# Designing a minibinder against beta-glucanase

The target is a beta-glucanase from the PVC group.

Target sequence: MNSNFGISTALLKTALAATTLLFALPPGYGQEIDFGDHRSSTLTSKAWDALGGGNLTAAMTYVEKCISLYQEEAKSMQASLSTFPAQEPREETFKYWALNDVGTCYFIMGEVLMKQGNTVGAKNAYDTCARDFSFAQCWDPKGWFWKPGEAAKQKSLELEYDVTTDQPTNADWPSP

Starting binder: MLSPEQREERAKLRRIYANYVAARGQTPANVTPAVRQEFIDDFRWMFREALGLDTDEAIEANFF

Every structure and effect described here comes from a computed prediction of the interface, not from measurement.

## 1. W45Y

The starting design, our first incumbent, has no reliable pose, so the contacts of its W45, in helix 2, are unknown. What does tyrosine do here?

Result: W45Y is predicted to improve binding and is carried forward. Y45 rests against target E150, A151 and Q154, suggesting that the smaller ring fits this patch more easily.

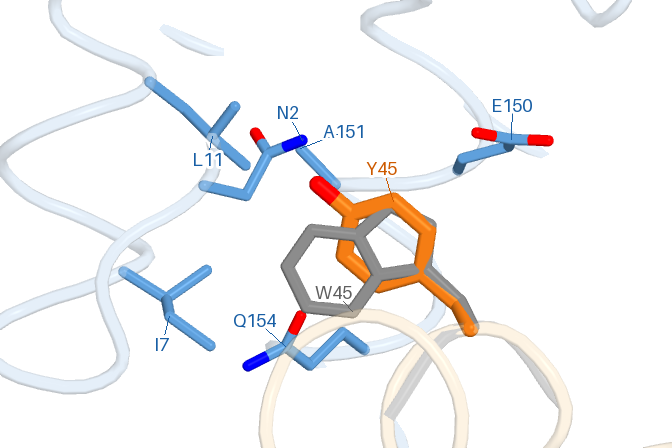
W45Y, with the old binder laid onto the new pose, shows the old side chain in gray, the new in orange and target residues, including E150, A151 and Q154, in blue. The close-ups each come from a single predicted structure, whose polar contacts are dashed; the discussion ignores those that don't recur across predictions.

## 2. E49K

Binder E49, in helix 2, has no lasting contact with the target. Does reversing its charge matter?

Result: Predicted binding is essentially unchanged, and the incumbent stays. K49 finds no regular partner either, which may be why the charge matters little.

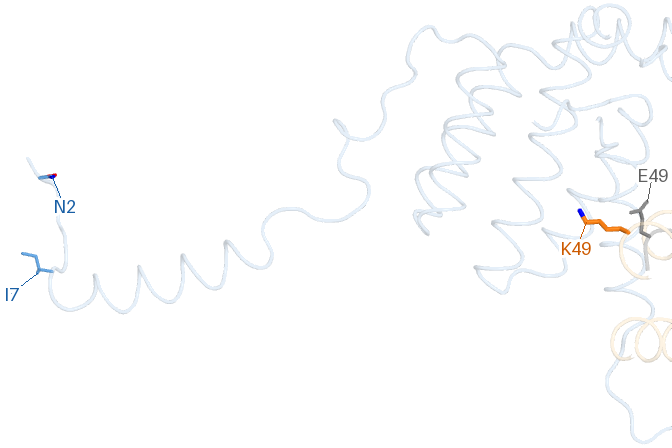
E49K is shown with target N2 and I7.

## 3. R44K

Binder R44, also in helix 2, makes no consistent target contact. What happens with lysine, another positive residue?

Result: Computed binding goes up sharply, and this mutant becomes the incumbent. K44 forms a salt bridge with target E150, perhaps because the shorter side chain places its charge better.

Elsewhere, binder I16 now packs against target E158 and binder A23 against target Y161, while binder Y45 hydrogen-bonds to the backbone of target K147. The binder loses K12's packing against target E158, Y45's against target Q154, and R24's hydrogen bond to target Y161.

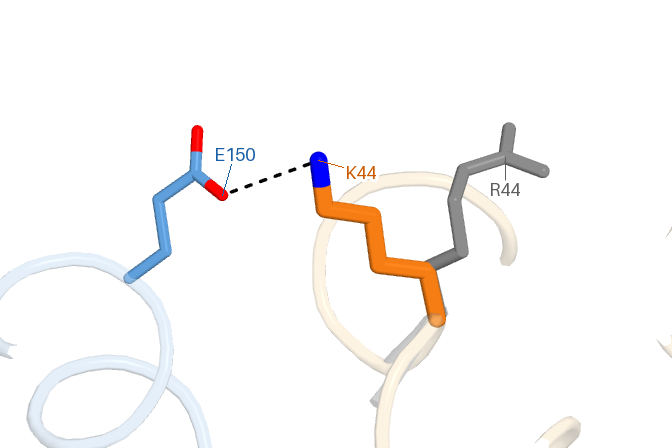
R44K is shown with target E150, the old binder overlaid on the new pose.

## 4. R15E

In helix 1, binder R15 forms a salt bridge with target D162. How does glutamate fare there?

Result: Predicted binding is greatly reduced, so R15 stays. The mutant cannot be placed with confidence, probably because an attraction to D162 has become a repulsion.

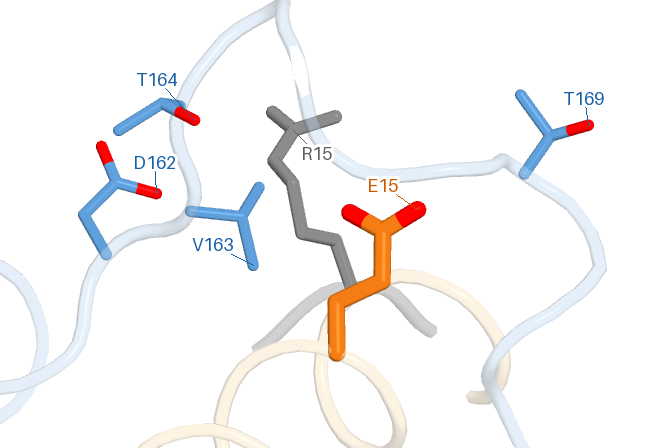
R15E is shown with target D162, V163, T164 and T169.

## 5. E49F

In the incumbent, E49 of helix 2 only grazes target S8. What does phenylalanine do in its place?

Result: Predicted binding is improved, and the mutation is kept. F49 lies against target W144, and the aromatic ring likely supplies nonpolar packing that neither glutamate nor lysine offers.

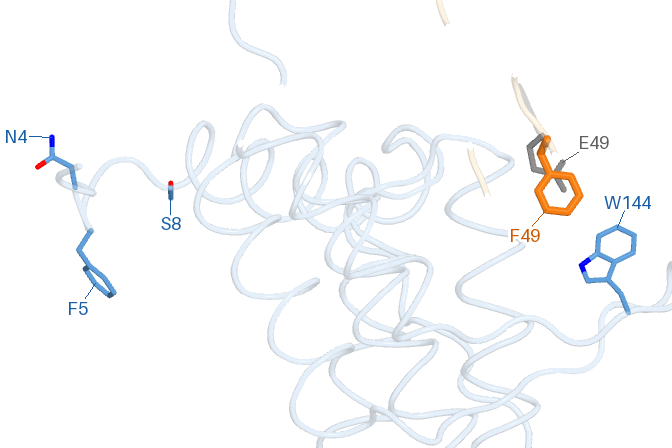
E49F is shown with target N4, F5, S8 and W144.

## 6. R24W

Binder R24, in helix 1, brushes target Y161. What follows from putting tryptophan there?

Result: Computed binding goes down, and R24 is retained. W24 makes no stable target contact. Losing so light a touch does not clearly explain the decline.

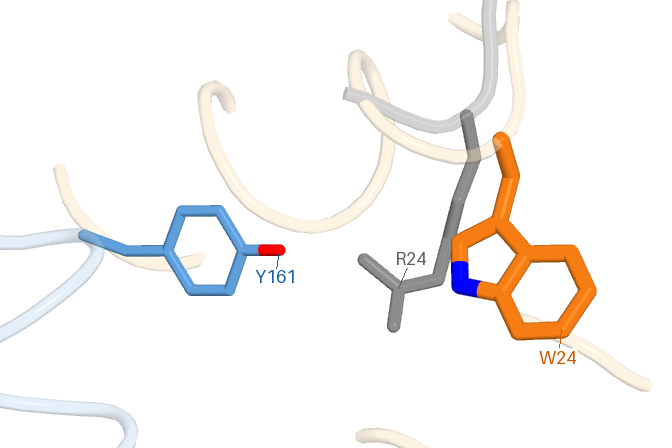
R24W is shown with target Y161.

## 7. I16F

Binder I16, in helix 1, nestles against target E158, Y161 and D162. How does phenylalanine compare?

Result: I16F is predicted to impair binding severely and is dropped. No reliable pose emerges, possibly because the ring is too bulky for the space isoleucine fills.

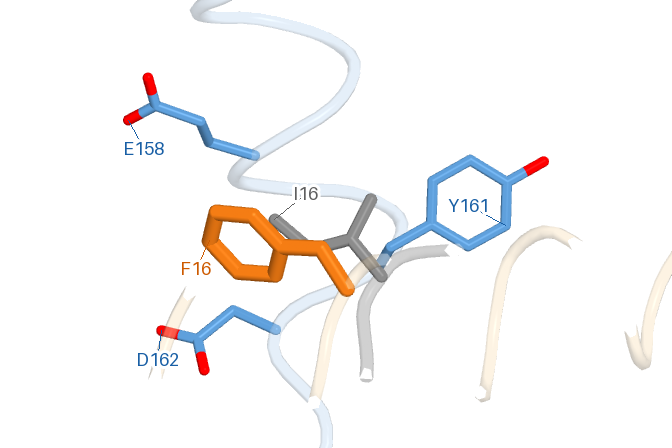
I16F is shown with target E158, Y161 and D162.

## 8. M46R

Binder M46, in helix 2, hydrogen-bonds through its backbone to target Q154. What is the effect of arginine?

Result: Computed binding goes down steeply, and the incumbent stands. R46 keeps the backbone bond and gains a salt bridge with target E158, but it sits near the positive target K155, and binder K12 loses its own bridge to E158. Repulsion and crowding may outweigh the new pairing.

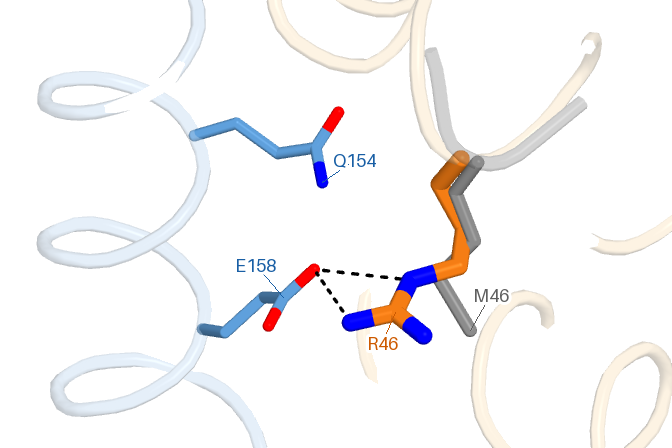
M46R is shown with target Q154 and E158.

## 9. N19M

Binder N19, in helix 1, packs against target Y161 and hydrogen-bonds to the target backbone at Y161 and V163. What if it becomes methionine?

Result: Predicted binding is much reduced, so N19 remains. The mutant has no dependable pose. Methionine lacks the amide group, so lost hydrogen bonding is a likely cause.

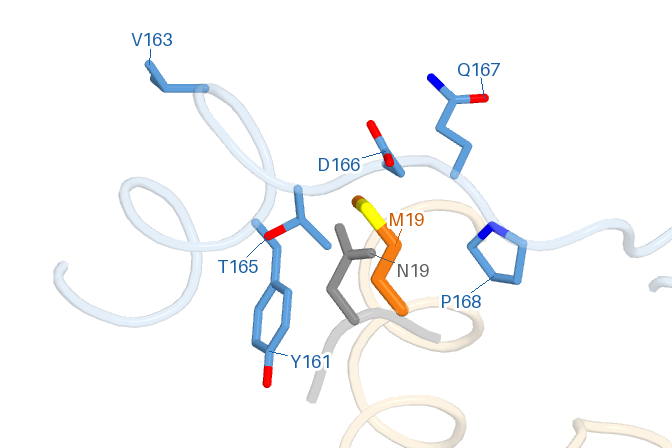
N19M is shown with target residues including Y161, V163 and T165.

## 10. A11R+M46A

Binder A11, in helix 1, has no regular target partner, while the backbone of binder M46, in helix 2, bonds to target Q154. What do the two mutations do together?

Result: The pair is predicted to improve binding, and both join the incumbent. R11 has no lasting contact, A46 keeps the backbone bond, and binder K12 loses its salt bridge with target E158. These contacts do not explain the gain, and neither mutation can be credited alone.

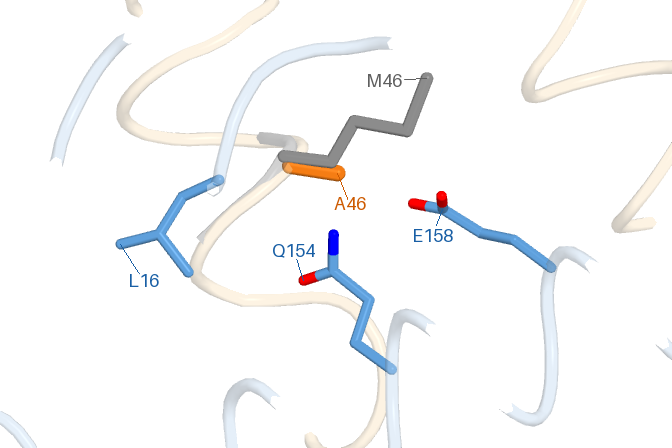
M46A is shown with target L16, Q154 and E158, the old binder overlaid on the new pose.

## 11. R15Y

Binder R15, in helix 1, still pairs with the negative charge of target D162. How does an uncharged tyrosine perform?

Result: Computed binding goes down by a wide margin, and the mutant is discarded. Y15 packs against target D162 and V163 in a shifted pose. Since glutamate also fares poorly here, the salt bridge appears to be what matters.

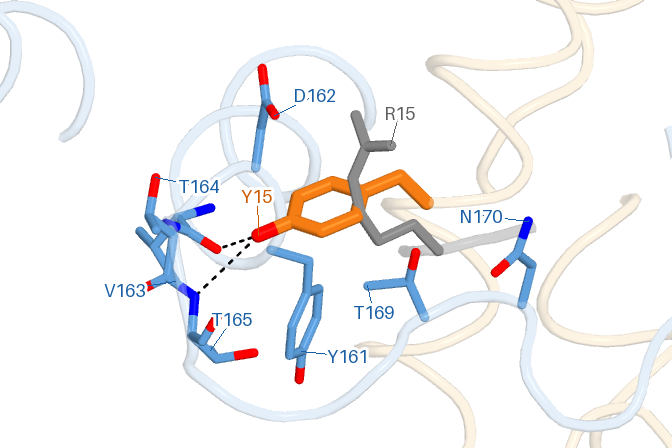
R15Y is shown with target residues including Y161, D162 and V163.

## 12. N19D

In the incumbent, N19 of helix 1 lies against target Y161 and hydrogen-bonds to its backbone. What happens with the similarly shaped aspartate?

Result: N19D is predicted to impair binding strongly and is not kept. D19 still touches Y161 but loses the hydrogen bond; the pose moves, and binder R24 gains a hydrogen bond to Y161. The site probably needs a side-chain hydrogen-bond donor, which aspartate and methionine both lack.

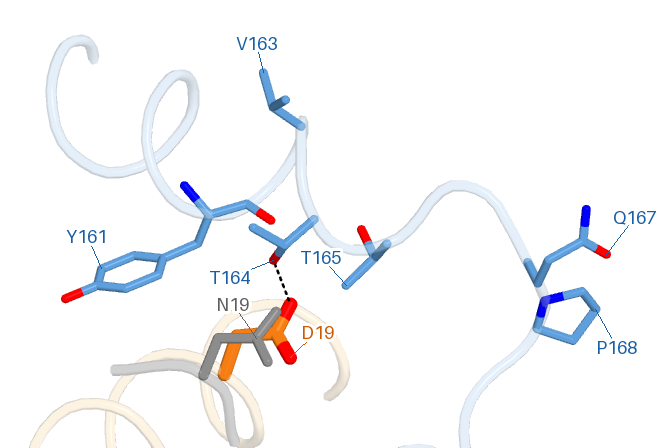
N19D is shown with target residues including Y161, V163 and T164.

## 13. I16Q

Binder I16, in helix 1, sits against target E158, Y161 and D162. What does a polar glutamine do among these neighbours?

Result: Predicted binding is sharply reduced, leaving I16 in place. As with phenylalanine, the binder cannot be positioned reliably. Together, the two mutants suggest a need for a side chain that is both compact and nonpolar.

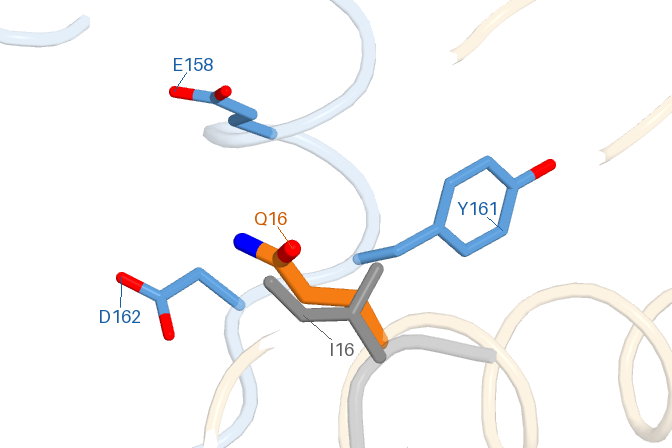
I16Q is shown with target E158, Y161 and D162.

## 14. A50V

Binder A50, in helix 2, makes no sustained contact with the target. Does the larger valine change anything?

Result: Computed binding stays about level, and A50 is retained. V50 also lacks a steady partner. Binder K12 regains its salt bridge with target E158 while binder E9 comes near that same negative residue, effects that might offset each other.

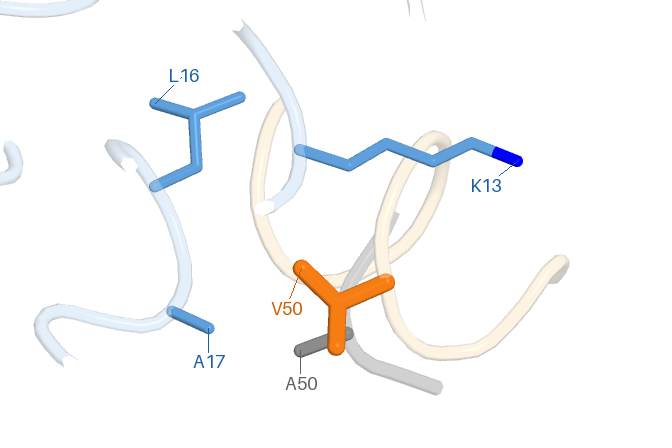
A50V is shown with target K13, L16 and A17.

## 15. F63M

Binder F63, in helix 3, only just reaches target W173. How does methionine compare?

Result: Predicted binding is practically unchanged, so the incumbent holds. M63 touches W173 just as lightly, suggesting that this position adds little to the interface.

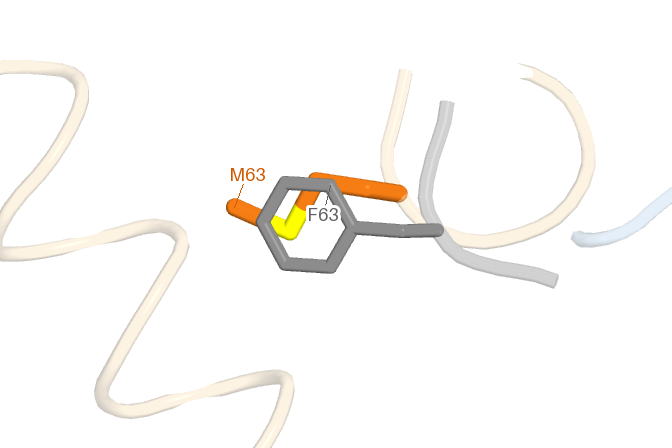
F63M is shown with no target residue close enough to draw.

## 16. K44R+Y45W

In helix 2, binder K44 forms a salt bridge with target E150. Binder Y45 packs against target W146, E150 and A151, and hydrogen-bonds to E150, to the backbone of target K147 and, through its own backbone, to target Q154. What happens when both starting residues return?

Result: Computed binding goes down heavily, and both mutations are rejected. R44 has no persistent contact, and W45 packs against target E150, A151 and Q154 without the hydrogen bonds. In the shifted pose, binder K12 bridges to target E158 and binder R24 hydrogen-bonds to target Y161. Mutants 1 and 3 suggest that both reversals contribute, though their shares here are unknown.

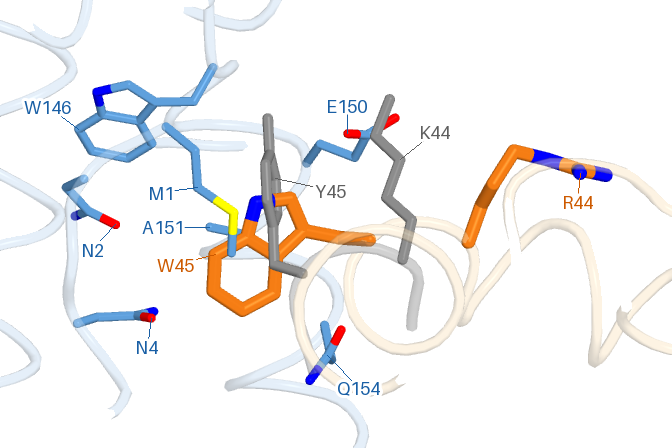
K44R+Y45W is shown with target residues including W146, E150, A151 and Q154.

## 17. F49R

Binder F49, in helix 2, rests on target W144. What does arginine do beside this tryptophan?

Result: Predicted binding is greatly reduced, and F49 stays. R49 merely skims target W144 and W146, and the pose changes. Binder K44 loses its bridge to target E150, and binder Y45 loses its packing against target W146 and its bond to the target K147 backbone.

Binder K12 gains packing and a salt bridge with target E158, and binder R24 a hydrogen bond to target Y161. The phenyl ring may help hold helix 2 in place in this incumbent.

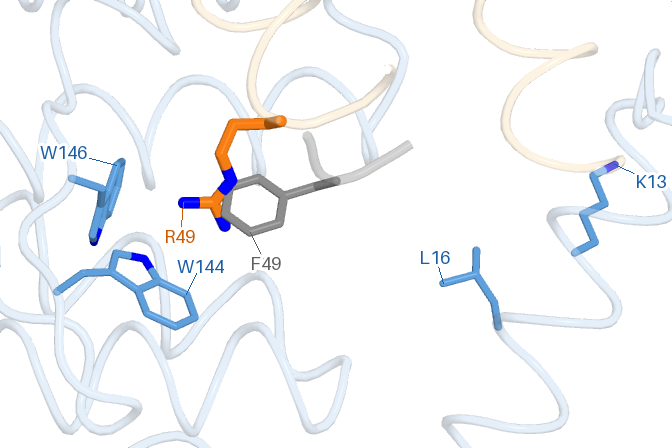
F49R is shown with target K13, L16, W144 and W146.

## 18. Y45L

Binder Y45, in helix 2, packs against target W146, E150 and A151, with hydrogen bonds to target K147, E150 and Q154. How does leucine fare?

Result: Y45L is predicted to impair binding and is set aside. L45 still packs against E150 and A151 but loses W146 and the hydrogen bonds. Tyrosine's edge over both leucine and tryptophan probably comes from a moderately sized ring tipped with a hydroxyl.

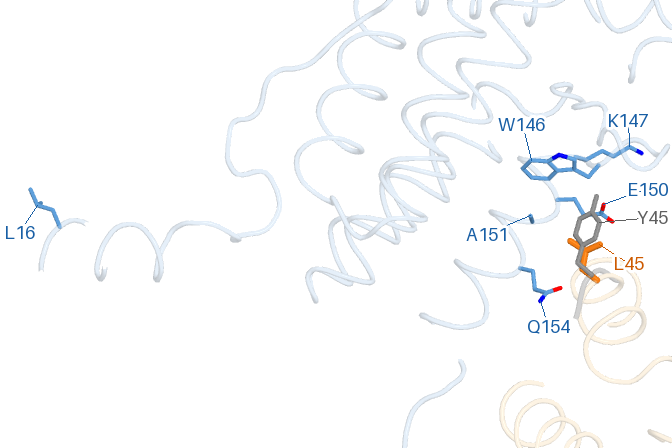
Y45L is shown with target residues including W146, K147, E150, A151 and Q154.

## The final design and what the target wants

The best design overall is mutant 10, which carries A11R+R44K+W45Y+M46A+E49F relative to the start. Its predicted binding is greatly improved, and its interface is modelled with confidence.

Final binder: MLSPEQREERRKLRRIYANYVAARGQTPANVTPAVRQEFIDDFKYAFRFALGLDTDEAIEANFF

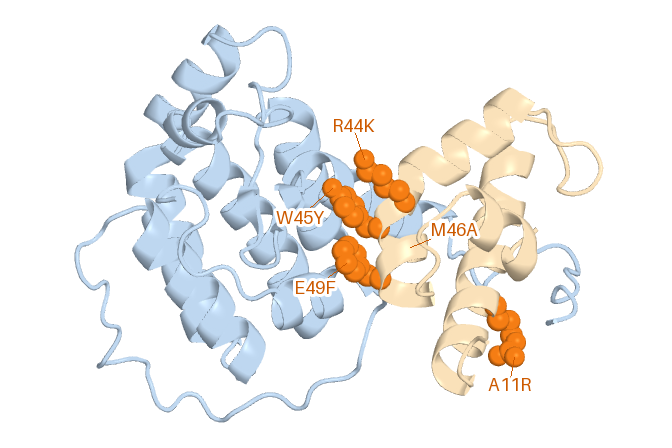
The final complex shows the target in pale blue and the binder in pale orange, with side chains that differ from the start as orange spheres.

On binder helix 1, the predictions favor a positive R15 for target D162, a compact nonpolar I16 against target E158, Y161 and D162, and an amide at N19 for the target backbone at Y161. Binder Y20 and A23 also flank target Y161, while binder R14, Y17 and the loop residue P28 meet target W173, though no mutant tests these.

On binder helix 2, they favor lysine at 44 for target E150, tyrosine at 45 for packing and hydrogen bonds around target W146, K147 and E150, and phenylalanine at 49 for target W144. Position 46 bonds through its backbone, so alanine appears sufficient. Binder D42, which bridges to target K153, and binder F43, against target Q154 and L157, are untested.

The predictions argue against removing the positive charge at binder position 15, adding bulk or polarity at 16, losing the donor at 19, placing tryptophan at 24 or 45, using leucine at 45, or putting arginine at 44, 46 or 49. The substitutions tried at 50 and 63 make little computed difference.